# Shaping a minibinder against a DUF4237 protein

The target was a DUF4237 domain-containing protein from Eubacteriales, possibly a single domain of a longer chain. Its binding site consisted mostly of loops, with some strand and helix residues, and offered aromatic side chains, exposed backbone and scattered charges.

Target sequence: MFKEGKSFDEVKKVVEGGLSESGLDSGLTQSQIEKIVNTPKGSRPDPSSYLSQEYIEAHLAQFNDGVSVIQTEWAYKRYSEINGFVGVPDDNSLFVMPKNYCDDVIERANGNISIIEKELGFPEGYFSDGGGLIRIDAPNTPELNIRIPSGNETGANIHWIPGGKTSGGVPEAITNTIPLKDTTITRIDVD

Starting minibinder, 87 residues: MKELETRYRVEVTPGGSRLGPAGVVYLDEEELVELLEEYGLEIDPDLDIETVLEENGVMSTNDGIISYQLYLGLHVIEVTKIQVPKR

Structure prediction before any mutation:
Amino acid sequence: MFKEGKSFDEVKKVVEGGLSESGLDSGLTQSQIEKIVNTPKGSRPDPSSYLSQEYIEAHLAQFNDGVSVIQTEWAYKRYSEINGFVGVPDDNSLFVMPKNYCDDVIERANGNISIIEKELGFPEGYFSDGGGLIRIDAPNTPELNIRIPSGNETGANIHWIPGGKTSGGVPEAITNTIPLKDTTITRIDVD
Amino acid sequence: MKELETRYRVEVTPGGSRLGPAGVVYLDEEELVELLEEYGLEIDPDLDIETVLEENGVMSTNDGIISYQLYLGLHVIEVTKIQVPKR
Repeated sequence: MFKEGKSFDEVKKVVEGGLSESGLDSGLTQSQIEKIVNTPKGSRPDPSSYLSQEYIEAHLAQFNDGVSVIQTEWAYKRYSEINGFVGVPDDNSLFVMPKNYCDDVIERANGNISIIEKELGFPEGYFSDGGGLIRIDAPNTPELNIRIPSGNETGANIHWIPGGKTSGGVPEAITNTIPLKDTTITRIDVD
Repeated sequence: MKELETRYRVEVTPGGSRLGPAGVVYLDEEELVELLEEYGLEIDPDLDIETVLEENGVMSTNDGIISYQLYLGLHVIEVTKIQVPKR
């Protein structure tokens, strides 16, 4: 009973729109994006060389109230719990979303894991066989050294694009690795 | 000075998202086979692991560093061959 005559376009807007459609514009042209993504990983320019300081500050301000990562319980045990931190120590990196963004997605999903997958840009079914879903939250302290991804970081795969948003429009940033003792870990209720 | 051994740095990321891996693991050959099988790759035990990676992924070389990208199910698995000090 959630559909009250809404058109296909209206339903699509709601699903795609998310809380974090901030209206921030990186100012990057298609040609600039192509040049950056076609530069080999490891050699990509620092974001400050092609993004204005004003954009960088506004983008990172979205994380002022905290950062979040979502993992399956399986991934948490394999990559985080055993090590005592979240992230990759060899390049001191962790991809994060704004905590408020994570809060809003989970609230809108209301237990529907497929909505979480879609809103965060994961393939359908990505979370379905990991034994449960958790969120890992941390305050945005200076020690996190929050920054816009350059595309050179561990986890910047073929889907990475410059500008600090995922291809699905999710705001993202890089922090240093975070010791688990400095995080709050919460199980996400999904059906 | 130190003896080196081959390890495989493995990162697993979503097929459609860029929120990064949950983490990275450093595996020997047997552990790598186990991980790839866990993600659904059927591996001929008579093939060496680099042949398996070449047959099932895209190989690249940058400054002597060899990497393979595999799409297994809903994941992108990047395997990088590295040399680490022997323990």

All structures and outcomes here were computed predictions, not assay results. At each step, a script mutated the baseline, meaning the best design so far. Target residues are labelled as such; all others belong to the binder.

## The first strand and the loop beyond it

Step 1 combined R9Y, L19Y and L74I. R9 had formed a salt bridge with target D90 and a hydrogen bond with target T154. L19 had rested against target M97, T166 and V170, and L74 against target P123, G125 and Y126. The variant ranked far worse. No reliable pose emerged, and the loss could not be assigned to one mutation.

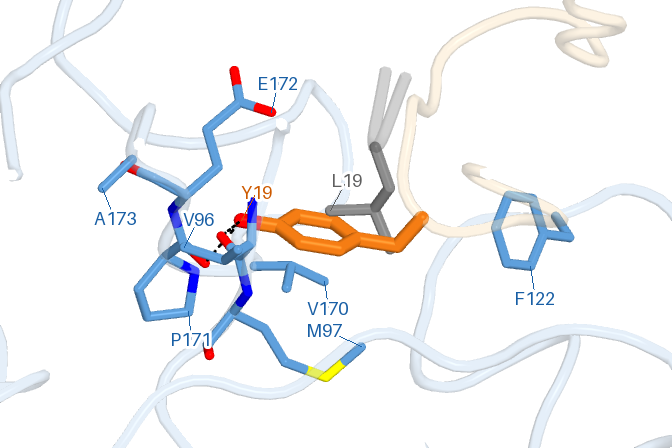
L19Y near target M97 and V170, with the old side chain gray, the new one orange and target residues blue. These views use one predicted model apiece and draw its polar contacts as dashes; only those that persist from model to model count as bonds in the text.

In step 2, P14V replaced a first-strand proline that lay against target F122 and Y126 and hydrogen-bonded through its backbone to target N157. The modelled interaction became much weaker. The binder could not be placed confidently, but proline's ring may have held the backbone in a shape that valine could not maintain.

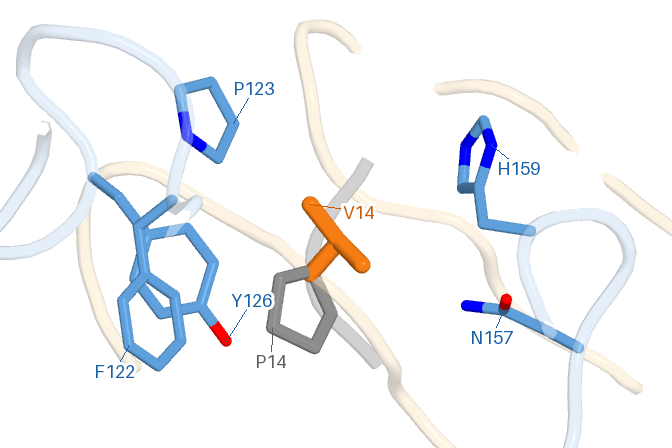
P14V overlaid on the baseline pose, beside target F122, Y126 and N157.

Step 3 made R18Y, E38V and L74W. From its loop, R18 had contacted target F95, G155, A156, N157 and W160 and paired with target E172. Helix residue E38 had only grazed target W74 and R78, while L74 lay by target P123 and Y126. The ranking fell sharply, with no dependable pose. Either new aromatic ring could have crowded the interface.

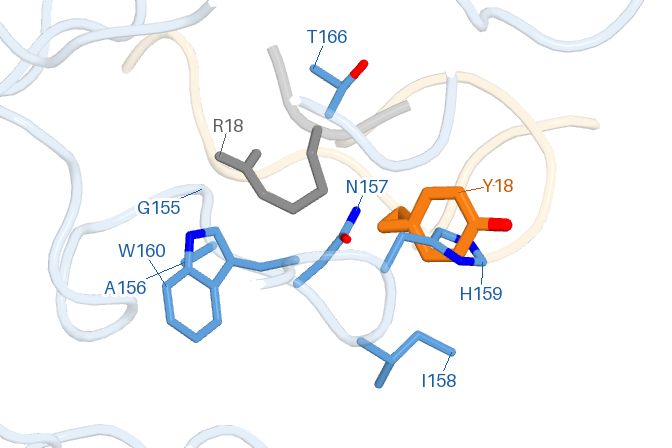
R18Y overlaid on the baseline pose, near target G155, N157 and W160.

Step 4, R18E alone, reversed the charge facing target E172. The design ranked about the same, so the baseline stayed. Glutamate still lay against target F95 and W160 despite the nearby like charge, although S17 lost its backbone hydrogen bond to target G121. This suggested that the salt bridge was dispensable.

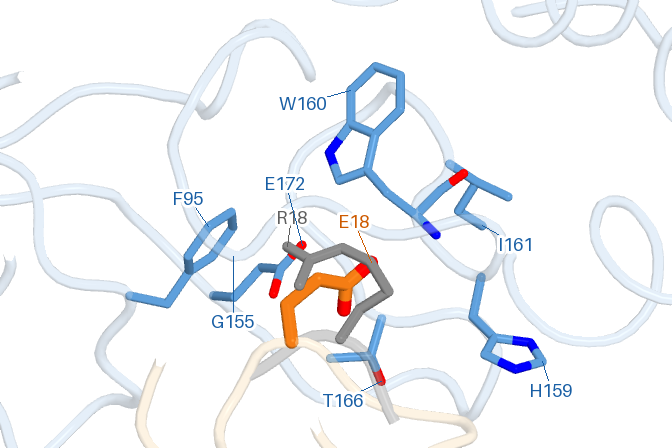
R18E among target F95, W160 and E172.

A22N, in step 5, enlarged a loop residue that had just brushed target Y79. The modelled interaction was essentially unchanged. Asparagine reached target A75 and Y79, but S17 lost its hydrogen bond to target L120, and R18 its packing against target A156 and W160. Gains and losses may have cancelled.

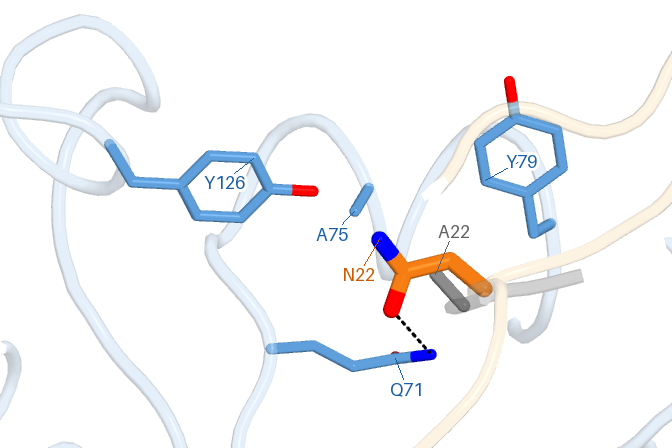
A22N beside target A75 and Y79.

## Polar contacts around target T154 and G155

Step 6 brought together E11D, Y39I and Y71T. E11 had touched target T154 and hydrogen-bonded to the backbone of target G155. Helix residue Y39 had skimmed target W74 and Y79, and Y71, on the fourth strand, had leaned on target I158. This design ranked worse and lacked a trustworthy pose. The shorter side chains may have fallen short of their partners, though none was tested alone.

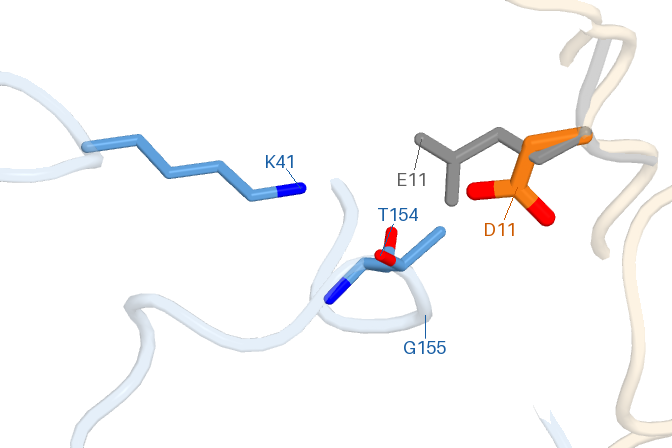
E11D near target K41, T154 and G155.

With R9L, step 7 changed only the arginine linked to target D90 and T154. A much weaker modelled interaction followed, and the pose was uncertain. Leucine offered neither positive charge nor side-chain hydrogen bonds, the likely cause. Losing this arginine could also have contributed in step 1.

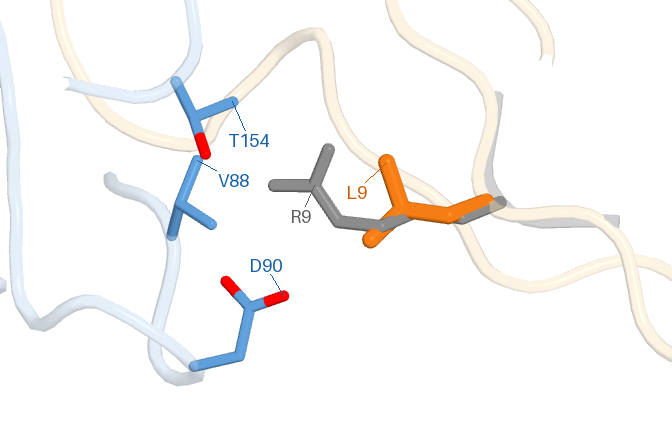
R9L overlaid on the baseline pose, near target V88, D90 and T154.

Step 8, R18Q, put a neutral amide where arginine had met target F95, W160 and E172. It ranked worse, with no reliable placement. The contacts did not explain why similarly sized glutamate had been tolerated while glutamine was not.

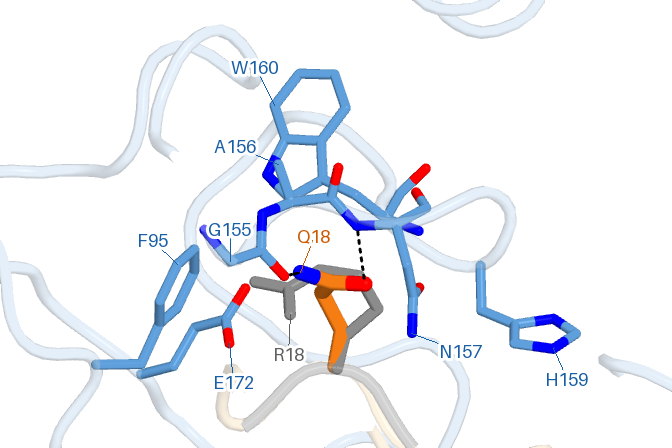
R18Q among target F95, W160 and E172.

Step 9 joined P14A, R18N and L74N, whose original residues had contacted target F122, W160 and P123, respectively, among others. The modelled interaction weakened, and no clear pose was found. Reduced packing surface was a plausible reason, but the three effects could not be separated.

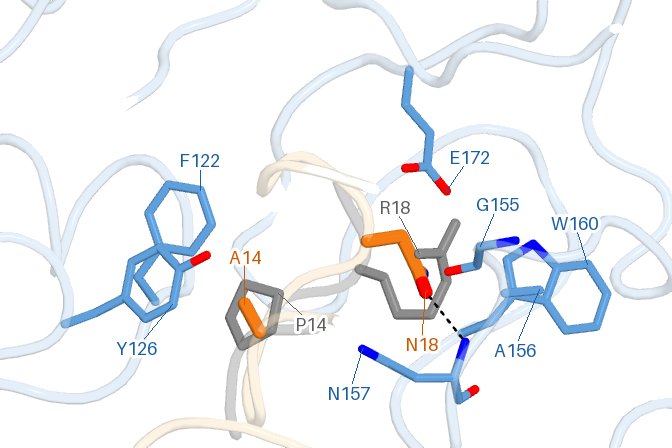
R18N and P14A with target F122, Y126, W160 and E172.

## The binder loop and the target's aromatic residues

Step 10 introduced G20M, still in the starting design, at a loop position without any consistent target contact. The variant ranked better and became the baseline. Methionine lay against target I70, Q71, T72, F122 and F127. L19 gained a backbone hydrogen bond with target I70, and P21 met target V69 and Q71, although R18 and L19 gave up some packing. The flexible, nonpolar side chain probably filled space that glycine had left empty.

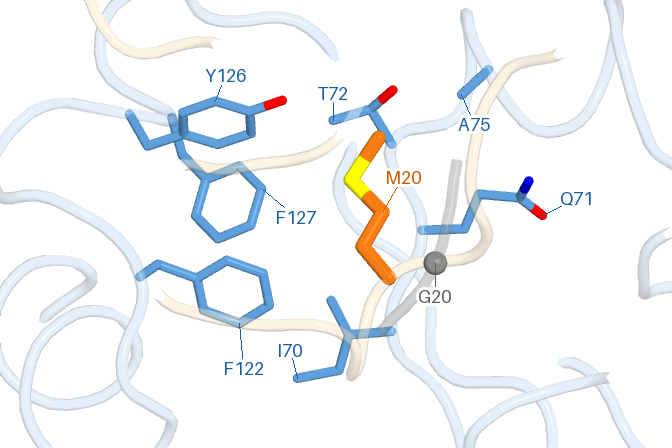
G20M, with the old binder overlaid on the new pose, near target I70, Q71, F122 and F127.

In step 11, G23I replaced a second-strand glycine that had scarcely reached target Y79. The modelled interaction grew much stronger, and the mutation was carried forward. Isoleucine packed against that tyrosine, and the G16 backbone gained a hydrogen bond to target H159. Covering the aromatic ring likely helped, as may isoleucine's preference for strands.

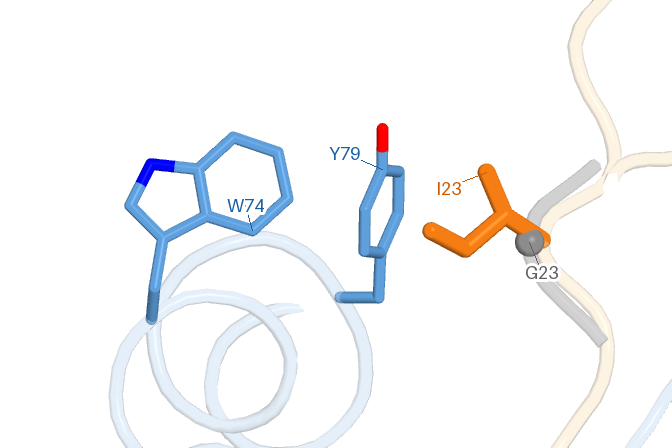
G23I beside target W74 and Y79.

Step 12 combined G15N, V25K and Y71V. G15 had lightly touched target H159 and the loop around target F122, V25 had grazed target Y79, and Y71 by now contacted target V11 and hydrogen-bonded to target H159. The combination ranked better, and all three mutations entered the baseline.

N15 now hydrogen-bonded to target H159, whereas K25 and V71 made only glancing contacts. R18 gained a hydrogen bond to target N157, M20 reached target Y126, and V76 met target I158, while G16 and H75 lost hydrogen bonds. The asparagine amide plausibly suited the histidine, but no variant isolated its contribution.

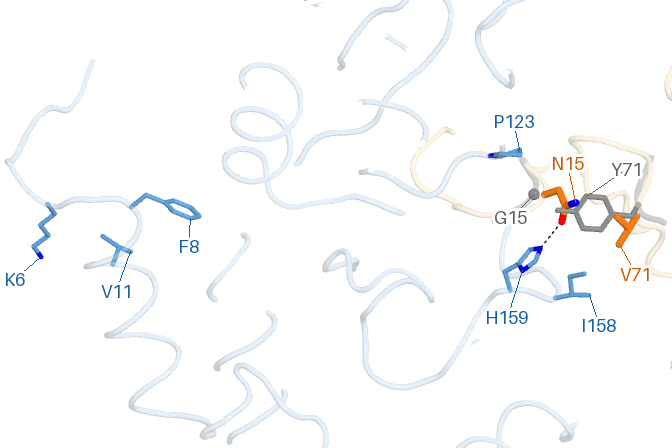
Y71V and G15N with target V11, I158 and H159.

## Loop positions and the interface rim

L47E, in step 13, added a charge at a loop position with no lasting target contact. The ranking held level and the baseline was retained. Glutamate found no steady partner either, presumably because it sat too far away.

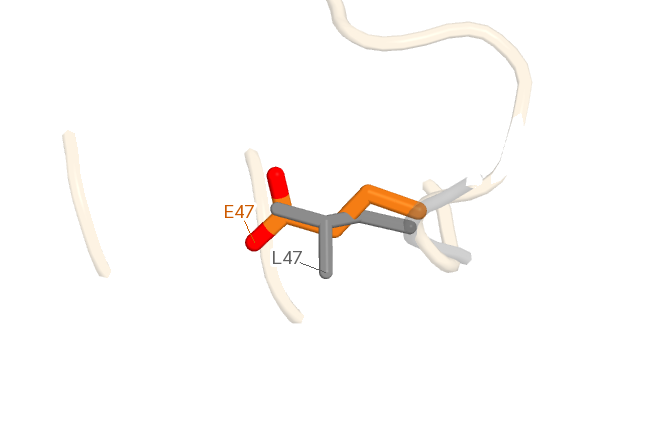
L47E, with no target residue close enough to draw.

Step 14 tried A22Q, where alanine now lightly touched target V88, T154 and G155. The design ranked far worse. Glutamine pressed against target G155, the pose shifted, and P21 lost contact with target L94. The longer side chain may not have fitted. Asparagine had been tolerated here, but in an earlier baseline with different neighbours.

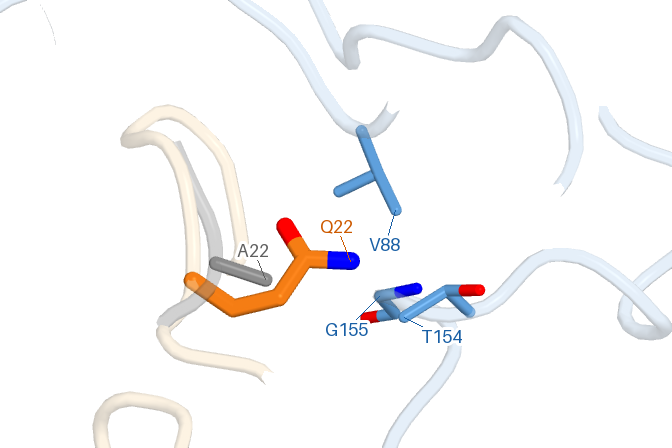
A22Q near target V88, T154 and G155.

Step 15 made R9I, G16S and I23V. R9 had engaged target D90 and T154, G16 had skimmed target G121, N157 and H159, and I23 had covered target Y79. The modelled interaction weakened greatly. In a shifted pose, I9 had no steady partner, V23 still met target Y79, and S16 hydrogen-bonded to target G121 and N157, while S17 lost its bonds to target L120 and G121. Step 7 made the missing arginine a likely cause, without clearing the other mutations.

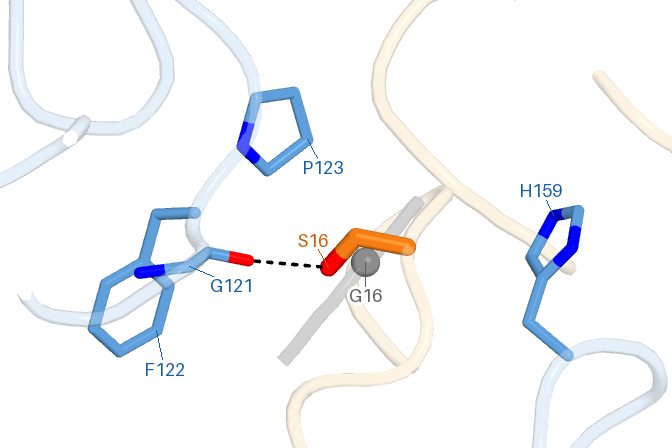
G16S near target G121, F122 and H159.

In step 16, E11G removed a side chain that contacted target T154 and G155 and now also formed a salt bridge with target K41. The variant ranked about equally and was not kept. Glycine made no stable contact, and R18 and E78 also lost interactions. New packing of R9 against target D90 and N62 against target G42 may have compensated.

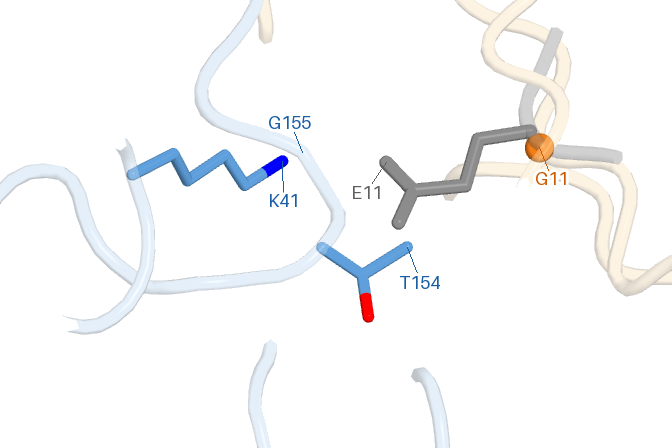
E11G beside target K41, T154 and G155.

## What this target wanted from a binder

The best design came from step 12 and carried G15N, G20M, G23I, V25K and Y71V. It ranked far better than the start, with a confidently predicted interface.

Final sequence: MKELETRYRVEVTPNGSRLMPAIVKYLDEEELVELLEEYGLEIDPDLDIETVLEENGVMSTNDGIISYQLVLGLHVIEVTKIQVPKR

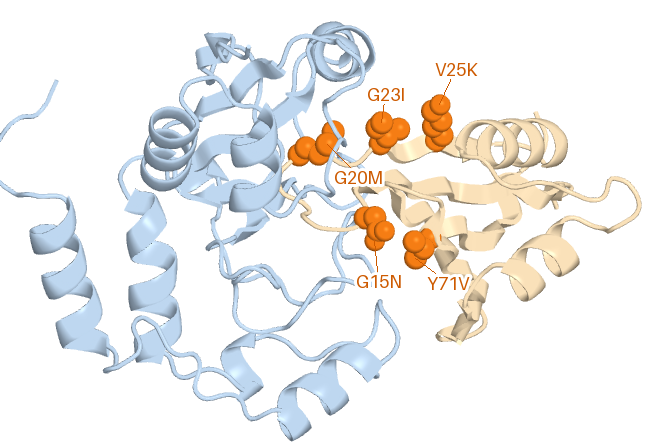
The final complex, with the target pale blue, the binder pale orange and side chains differing from the start as orange spheres.

The predictions favored nonpolar side chains against the target's aromatics: methionine at binder position 20 against target F122 and Y126, and isoleucine at 23 against target Y79. They also favored keeping arginine at 9, paired with target D90, and proline at 14. Around these, L19 and P21 supplied packing, S17 bonded to the target backbone, and N15 offered an amide to target H159, though their individual worth was not established.

Not every salt bridge mattered equally, since E11G and R18E were both tolerated. The predictions argued against leucine at 9, valine at 14, and glutamine at 18 or 22, and suggested caution with any mutation that gained a local contact while displacing the surrounding loop.